# Fitting a helical minibinder to the wall of a β-barrel

The wall of a β-barrel poses an awkward chemical problem: a binder has to cover a broad, curved sheet with no deep pocket to grip. The target here was an outer membrane protein β-barrel domain-containing protein from Negativicutes, and the site mixed aliphatic side chains and tyrosines with a few amides and positive charges.

Target sequence: MKKYAFLTAVMGLSLTSVAAAAPINHIGTHHTAVGVGTKEAFIEHKATDELTVGVARNDRDEYGNPKDVYLQYNVVGENLRLIGGYRWDMKQTGENNAFAGVGLSTPTVLGFNAYASYVAGKDFNEAQVGLNKSLIANLDLNVNYHNFKPDHGSRENGVGVGVTMHF

Starting minibinder sequence: NDEEKEEALKAALLAEVAKAQVITVRTVAKMLADIEAGGDDPDKLQEYDDAVDEFEDSVPPILEAIHKYLSFRFRRFLRHHHHQ

Structure prediction before any mutation:
Amino acid sequence: MKKYAFLTAVMGLSLTSVAAAAPINHIGTHHTAVGVGTKEAFIEHKATDELTVGVARNDRDEYGNPKDVYLQYNVVGENLRLIGGYRWDMKQTGENNAFAGVGLSTPTVLGFNAYASYVAGKDFNEAQVGLNKSLIANLDLNVNYHNFKPDHGSRENGVGVGVTMHF
Amino acid sequence: NDEEKEEALKAALLAEVAKAQVITVRTVAKMLADIEAGGDDPDKLQEYDDAVDEFEDSVPPILEAIHKYLSFRFRRFLRHHHHQ
């Protein structure tokens, strides 16, 4: 069951044209989150209490649909993570990029948590601010704003909405 | 002592994170209010960009605090597990 869900989500990421960097999610250790939204699609797995691994496909308009593979390390619980990864398939901005950054989030209060992240690579930096809301068990609504700044070219920003299932 | 130093570094790190968390909550609250009002107003996108700039400015102090905290923990770990 989990194997098919992961493969289906990866195929879904490949088939959709709308994707963005993953939100900062609160999921249980050894659980998987799959998200699809207007600006992002991702799948990630919390391998340990501190370590999350994932892949994402992003929508950046004229800069195409860059893909990420990423790791997140929880420095202080869910409050703060270090992020590292590799992004490819960016149009107009050139090369594939290793990137690093930070992500932070608030505690969950009444099913809400807010988050922000900042990552930078050789040819870009990107910030995201967003909100997760638990709708029912294992299903979250997400609203986010991203600001993608390639080193050469105009910035690209947008508001996205999506849903995340975790299991 | 080492435990008190580690806790002080962790507290300093959390203080920097709290500043960024406030920026984040304020930005999200504005975004939700704009969605309720039916907004796709270009002036609102500028407000989000300004908020993102403020968040980005909070990142270097957080990185410095992370460095201090994790470096101290690593050095403390090495002192406890060094075999001679």

Nothing was assayed; all structures and effects on binding were predicted by a model. The 84-residue binder laid two helices across the strands. Each trial altered the best design so far, called the parent, and every change refers to a binder position.

## Trial 1: p.Leu13Glu

The p.Leu13Glu change was expected to weaken the complex greatly. In the first helix, the binder's Leu13 had rested on target Leu80. The variant could not be placed with confidence, so its contacts were unknown, but burying a carboxylate against leucine would plausibly be costly. The starting design remained the parent.

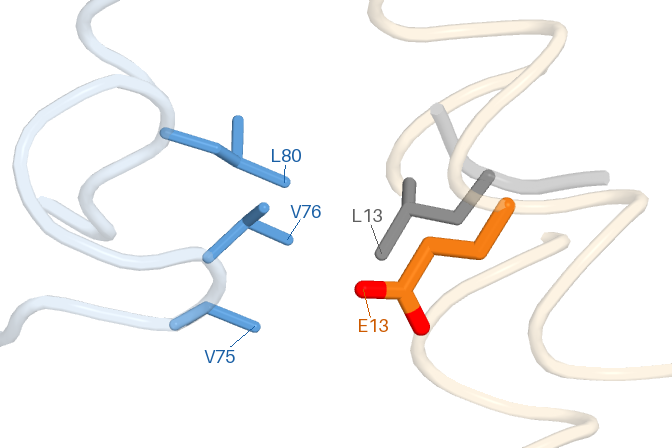
The p.Leu13Glu change beside target Val75, Val76 and Leu80, with the old side chain gray, the new one orange and target residues blue. Throughout, dashed lines are the polar contacts of just the one model drawn; the text follows the consensus of the predictions, so the two can differ.

## Trial 2: p.Leu45His

For p.Leu45His, the prediction was enhanced binding. In the second helix, leucine had simply leaned on target Tyr145, whereas histidine hydrogen-bonded to it. An imidazole probably suited this partly polar neighbour better. Elsewhere, the binder's Val28 and Met31 reached target Val129, although its Asp49 lost hydrogen bonds to target Tyr145 and Asn147. This variant became the parent.

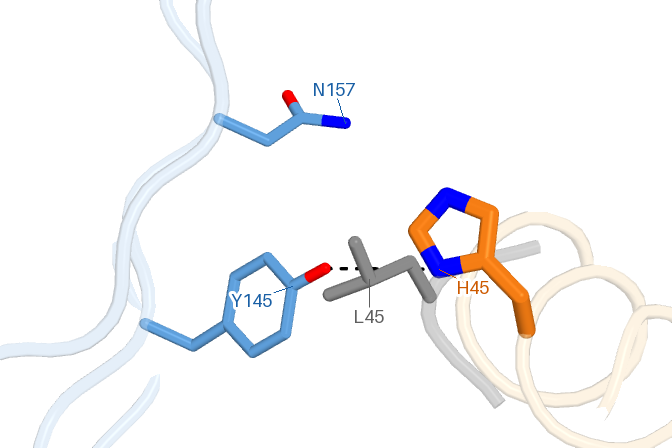
The p.Leu45His change beside target Tyr145 and Asn157.

## Trial 3: p.Thr24Val, p.Val52Leu and p.Val59Leu

Together, p.Thr24Val, p.Val52Leu and p.Val59Leu seemed to help in the model. The binder's Val24 kept threonine's place on target Ala114, Tyr115 and Ala116, without a hydroxyl to bury. Its Val52 had only grazed the sheet, but Leu52 settled onto target Ala127, Val129 and Tyr145, while its Leu59 stayed on target Val102 and Tyr118. Fuller nonpolar packing was the likely benefit, though no single change could be credited. All three were carried forward.

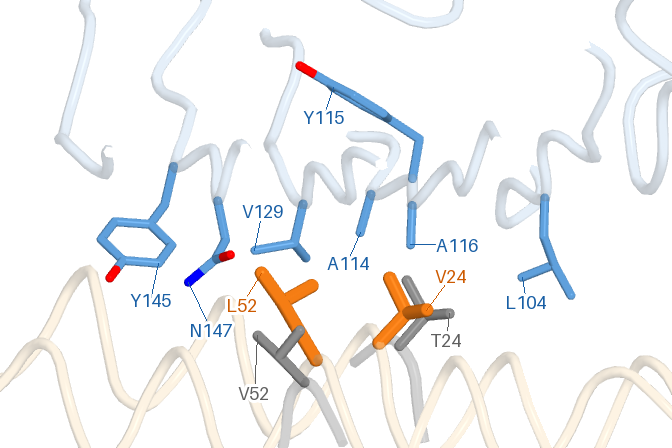
The p.Thr24Val and p.Val52Leu changes near target Ala114, Tyr115, Ala116, Val129 and Tyr145.

## Trial 4: p.Asp40Thr and p.Asp49Leu

The pair p.Asp40Thr and p.Asp49Leu was expected to weaken the complex. In this parent, Asp49 hydrogen-bonded to target Tyr145, Asn147 and Asn157 and formed a salt bridge with Arg155. Leucine touched the first two but could make none of those bonds. In the binder's loop, Thr40 also let go of target Val159. The lost polar network looked the likelier cost, though it was not isolated. Neither change was kept.

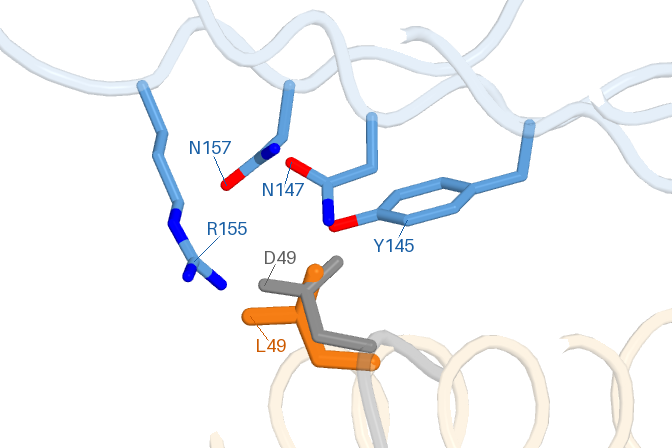
The p.Asp49Leu change among target Tyr145, Asn147, Arg155 and Asn157.

## Trial 5: p.Tyr48Ile

For p.Tyr48Ile, the prediction was reduced binding. Both side chains lay against target Tyr145, and nearby the binder's Ile35 replaced its Leu32 on target Val143. With small gains and losses scattered elsewhere, the contacts offered no clear explanation. The parent stood.

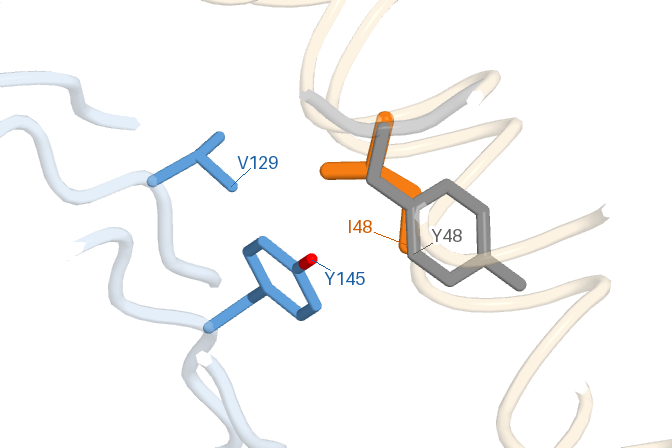
The p.Tyr48Ile change beside target Val129 and Tyr145.

## Trial 6: p.Val28Trp

The p.Val28Trp change seemed to hurt predicted binding badly. Tryptophan retained valine's contacts with target Ala114, Gly130 and Leu131, reached Val143 and hydrogen-bonded to the Gly130 backbone. However, the binder's Val24, Met31 and Leu32 lost their hold on target Ala116, Asn144 and Val143, respectively. The bulky indole may have propped the helix off the sheet, and it was dropped.

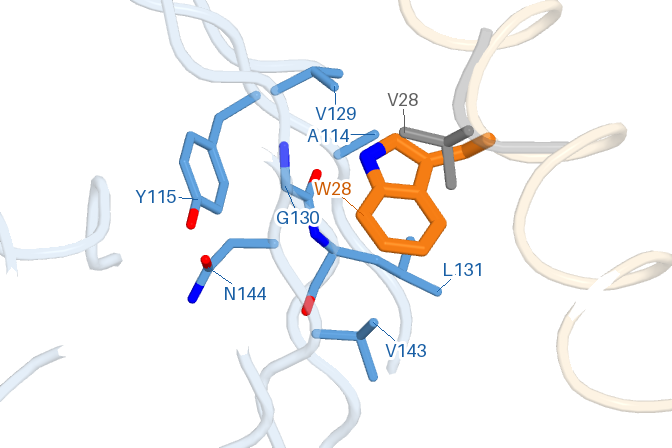
The p.Val28Trp change near target Ala114, Gly130, Leu131 and Val143.

## Trial 7: p.Leu14Trp, p.Gln21Val and p.Leu52Trp

Combining p.Leu14Trp, p.Gln21Val and p.Leu52Trp was expected to weaken the complex severely. The parent's Leu14 had touched target Val76, its Gln21 had hydrogen-bonded to the backbone of target Ser105, and its Leu52 had fitted against the sheet. No reliable arrangement emerged for the variant, so crowding by tryptophan and loss of the amide remained only possibilities. All three were discarded.

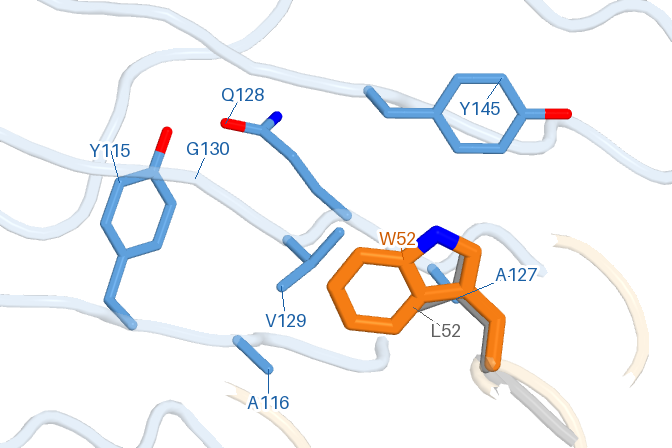
The p.Leu52Trp change near target Ala127, Val129 and Tyr145, with the variant superimposed on the earlier design's pose.

## Trial 8: p.Leu14Tyr

With p.Leu14Tyr, the computed call was reduced binding. Tyrosine met target Val76 as leucine had, while the binder's Gln21 lost its hydrogen bond to target Asn79. The larger ring found no new partner, though that hardly explained the decline. Leucine stayed.

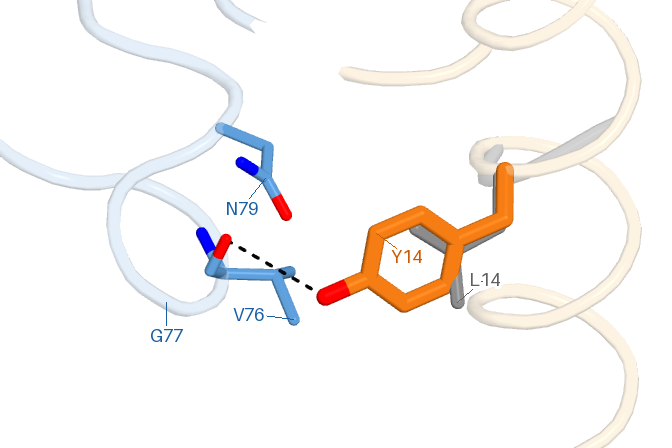
The p.Leu14Tyr change beside target Val76, Gly77 and Asn79.

## Trial 9: p.Lys10Met and p.Ile62Val

The p.Lys10Met and p.Ile62Val changes seemed to do essentially nothing to predicted binding. The binder's Met10 lay on target Val76, which lysine had only brushed, and its Val62 still reached target Leu80. Its Gln21 and Tyr69 lost touch with target Asn79 and Val75, so small gains and losses may have cancelled. The parent was retained.

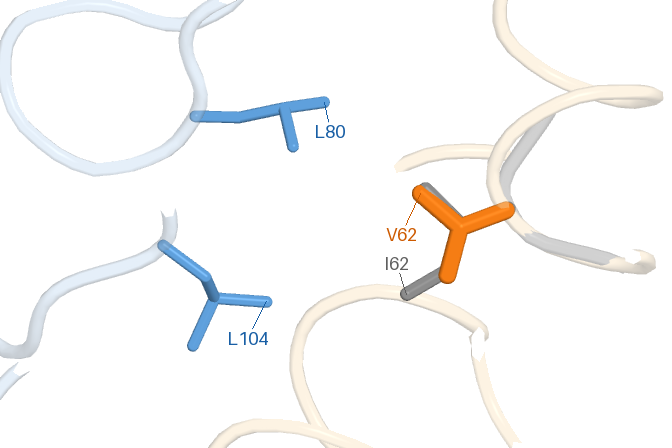
The p.Ile62Val change beside target Leu80 and Leu104.

## Trial 10: p.Met31Leu and p.Tyr48Ile

Together, p.Met31Leu and p.Tyr48Ile were expected to strengthen the complex. The binder's Leu31 kept methionine's contacts with target Val143, Asn144 and Tyr145 and added Val129 and Val159. Its Ile48 stayed on target Tyr145, and its Ile35 joined target Val143 and Val159.

Because p.Tyr48Ile alone had fared worse on the same parent, Leu31 made the difference, at least alongside Ile48. Its branched side chain probably nested better among the valines. Both changes were carried forward.

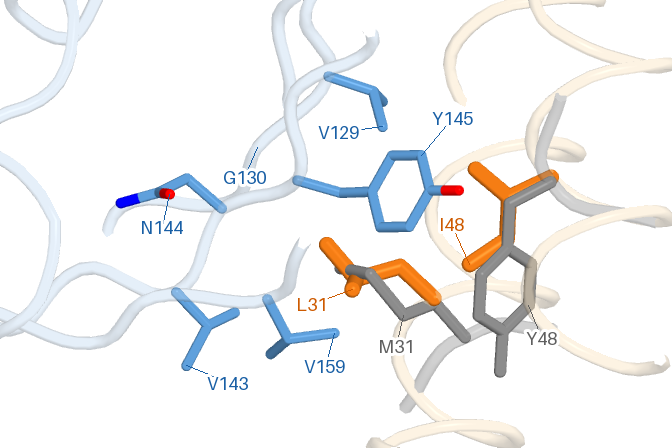
The p.Met31Leu and p.Tyr48Ile changes near target Val129, Val143, Tyr145 and Val159.

## Trial 11: p.Leu31Met and p.Leu52Val

For p.Leu31Met with p.Leu52Val, the prediction was sharply reduced binding. Both restored starting residues. The binder's Met31 gave up target Val129 and Val159, while its Val52 lost target Val129 and Tyr145 and scarcely reached Ala127. Thinning the packing around target Val129 from both helices plausibly explained the drop. Both leucines stayed.

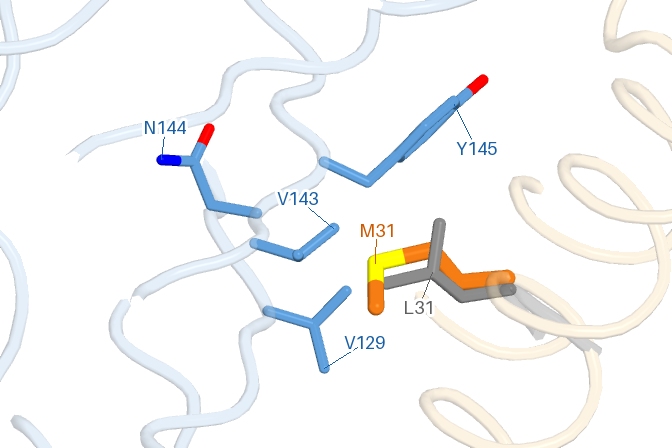
The p.Leu31Met change near target Val129, Val143, Asn144 and Tyr145, with the old binder superimposed on the new pose.

## Trial 12: p.Gly39Met and p.Glu56Met

The p.Gly39Met and p.Glu56Met changes seemed to hurt in the model. The binder's Met39 made fuller contact with target Val159 than glycine had. Its Met56 remained on target Tyr118 but forfeited glutamate's salt bridge to Lys149. Losing either that charge pair or a flexible loop glycine could have been responsible. Neither change was kept.

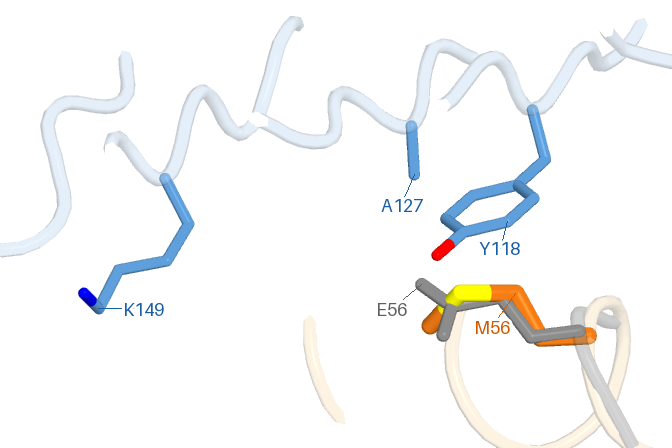
The p.Glu56Met change beside target Tyr118, Ala127 and Lys149.

## Trial 13: p.Leu32Tyr and p.Leu52Gly

The pair p.Leu32Tyr and p.Leu52Gly was expected to weaken the complex greatly. The binder's Leu32 had covered target Leu131, and its Leu52 had covered target Ala127, Val129 and Tyr145. Neither replacement held a lasting contact. Glycine probably left a cavity and loosened the helix, though its share of the damage was unknown. The parent stood.

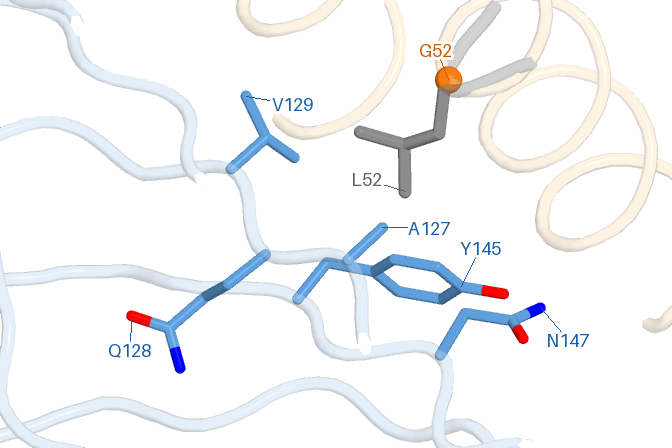
The p.Leu52Gly change near target Ala127, Val129 and Tyr145.

## Trial 14: p.Phe55Met

With p.Phe55Met, the computed call was reduced binding. The phenyl ring had spanned target Leu104, Ala116 and Ser117, whereas methionine touched only Ala116. A broad, rigid face apparently covered these mostly small residues better than a flexible chain. Phenylalanine was retained.

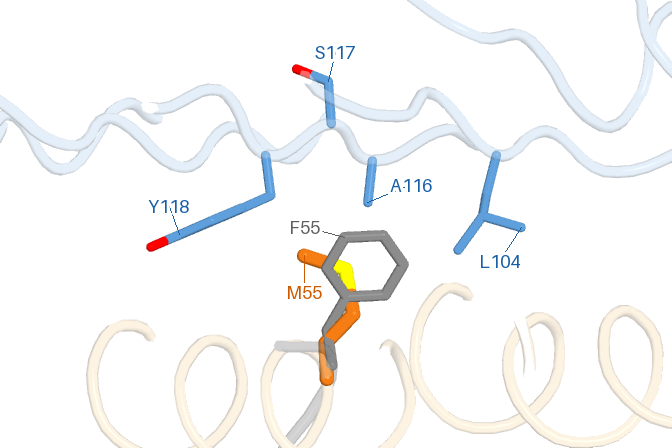
The p.Phe55Met change beside target Leu104, Ala116, Ser117 and Tyr118.

## Trial 15: p.Leu31Pro and p.His45Tyr

Together, p.Leu31Pro and p.His45Tyr seemed to hurt predicted binding severely. The binder's Pro31 lost all of leucine's packing and, lacking a backbone amide hydrogen, may have distorted the first helix. Its Tyr45 still lay on target Tyr145, but without the hydrogen bonds that the parent's His45 made to target Tyr145 and Asn157. Either change could have contributed, and both were dropped.

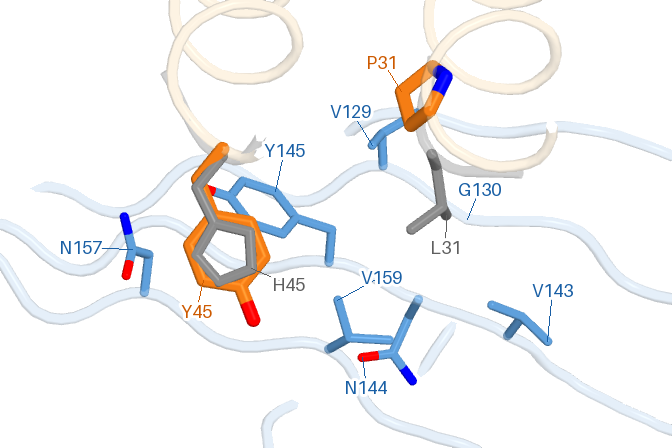
The p.Leu31Pro and p.His45Tyr changes near target Val129, Val143, Tyr145, Asn157 and Val159.

## Trial 16: p.Arg73Tyr

The p.Arg73Tyr change was expected to weaken the complex greatly. Arginine had only skimmed target Val75, and tyrosine found no stable partner. The binder's Tyr69 and Leu70 slipped off target Val76 and Val75, but such peripheral losses did not account for so large an effect. Arginine stayed.

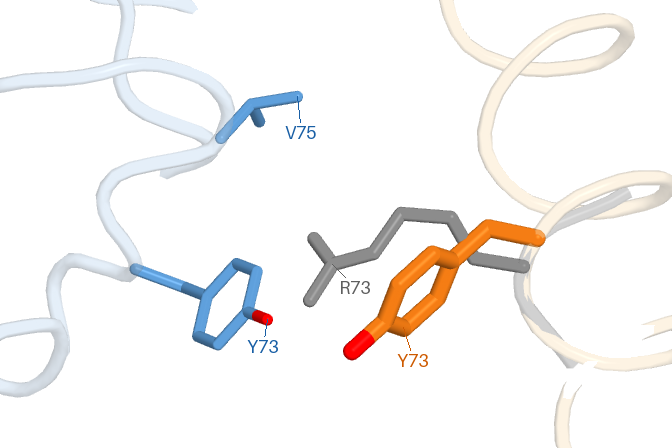
The binder's p.Arg73Tyr change beside the target's own Tyr73 and Val75.

## What this target wants from a binder

The best design came from trial 10 and was predicted to bind far better than the start, with a confidently modelled interface. It carried p.Thr24Val, p.Met31Leu, p.Leu45His, p.Tyr48Ile, p.Val52Leu and p.Val59Leu.

Final sequence: NDEEKEEALKAALLAEVAKAQVIVVRTVAKLLADIEAGGDDPDKHQEIDDALDEFEDSLPPILEAIHKYLSFRFRRFLRHHHHQ

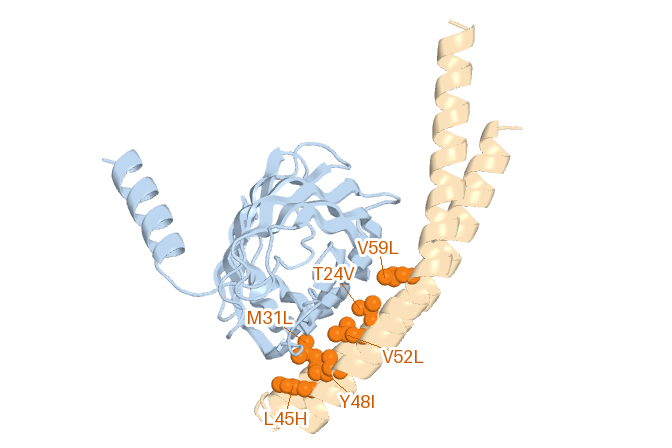
The whole final complex, with the target pale blue, the binder pale orange and side chains that differ from the start as orange spheres.

The predictions favored a nonpolar face of well-matched side chains. At its centre, binder Leu31 and Leu52 shared target Val129 and Tyr145, compact valines at binder positions 24 and 28 lay against target Ala114, and the binder's Phe55 ring covered target Leu104 and Ala116. Binder Leu13, Leu14 and Leu59 extended that face to target Leu80, Val76 and Val102.

At the polar edge, the favored designs kept binder His45 and Asp49 for hydrogen bonds around target Tyr145 and Asn157, and acids at binder positions 49, 53 and 56 to meet target Arg155 and Lys149.

The predictions argued against an acid at binder position 13, tryptophan at 28, methionine at 55 and tyrosine at 14 or 73. On the evidence of combined changes, they also disfavored proline at 31, anything much smaller or larger than leucine at 52, and nonpolar replacements for the acids at 49 and 56.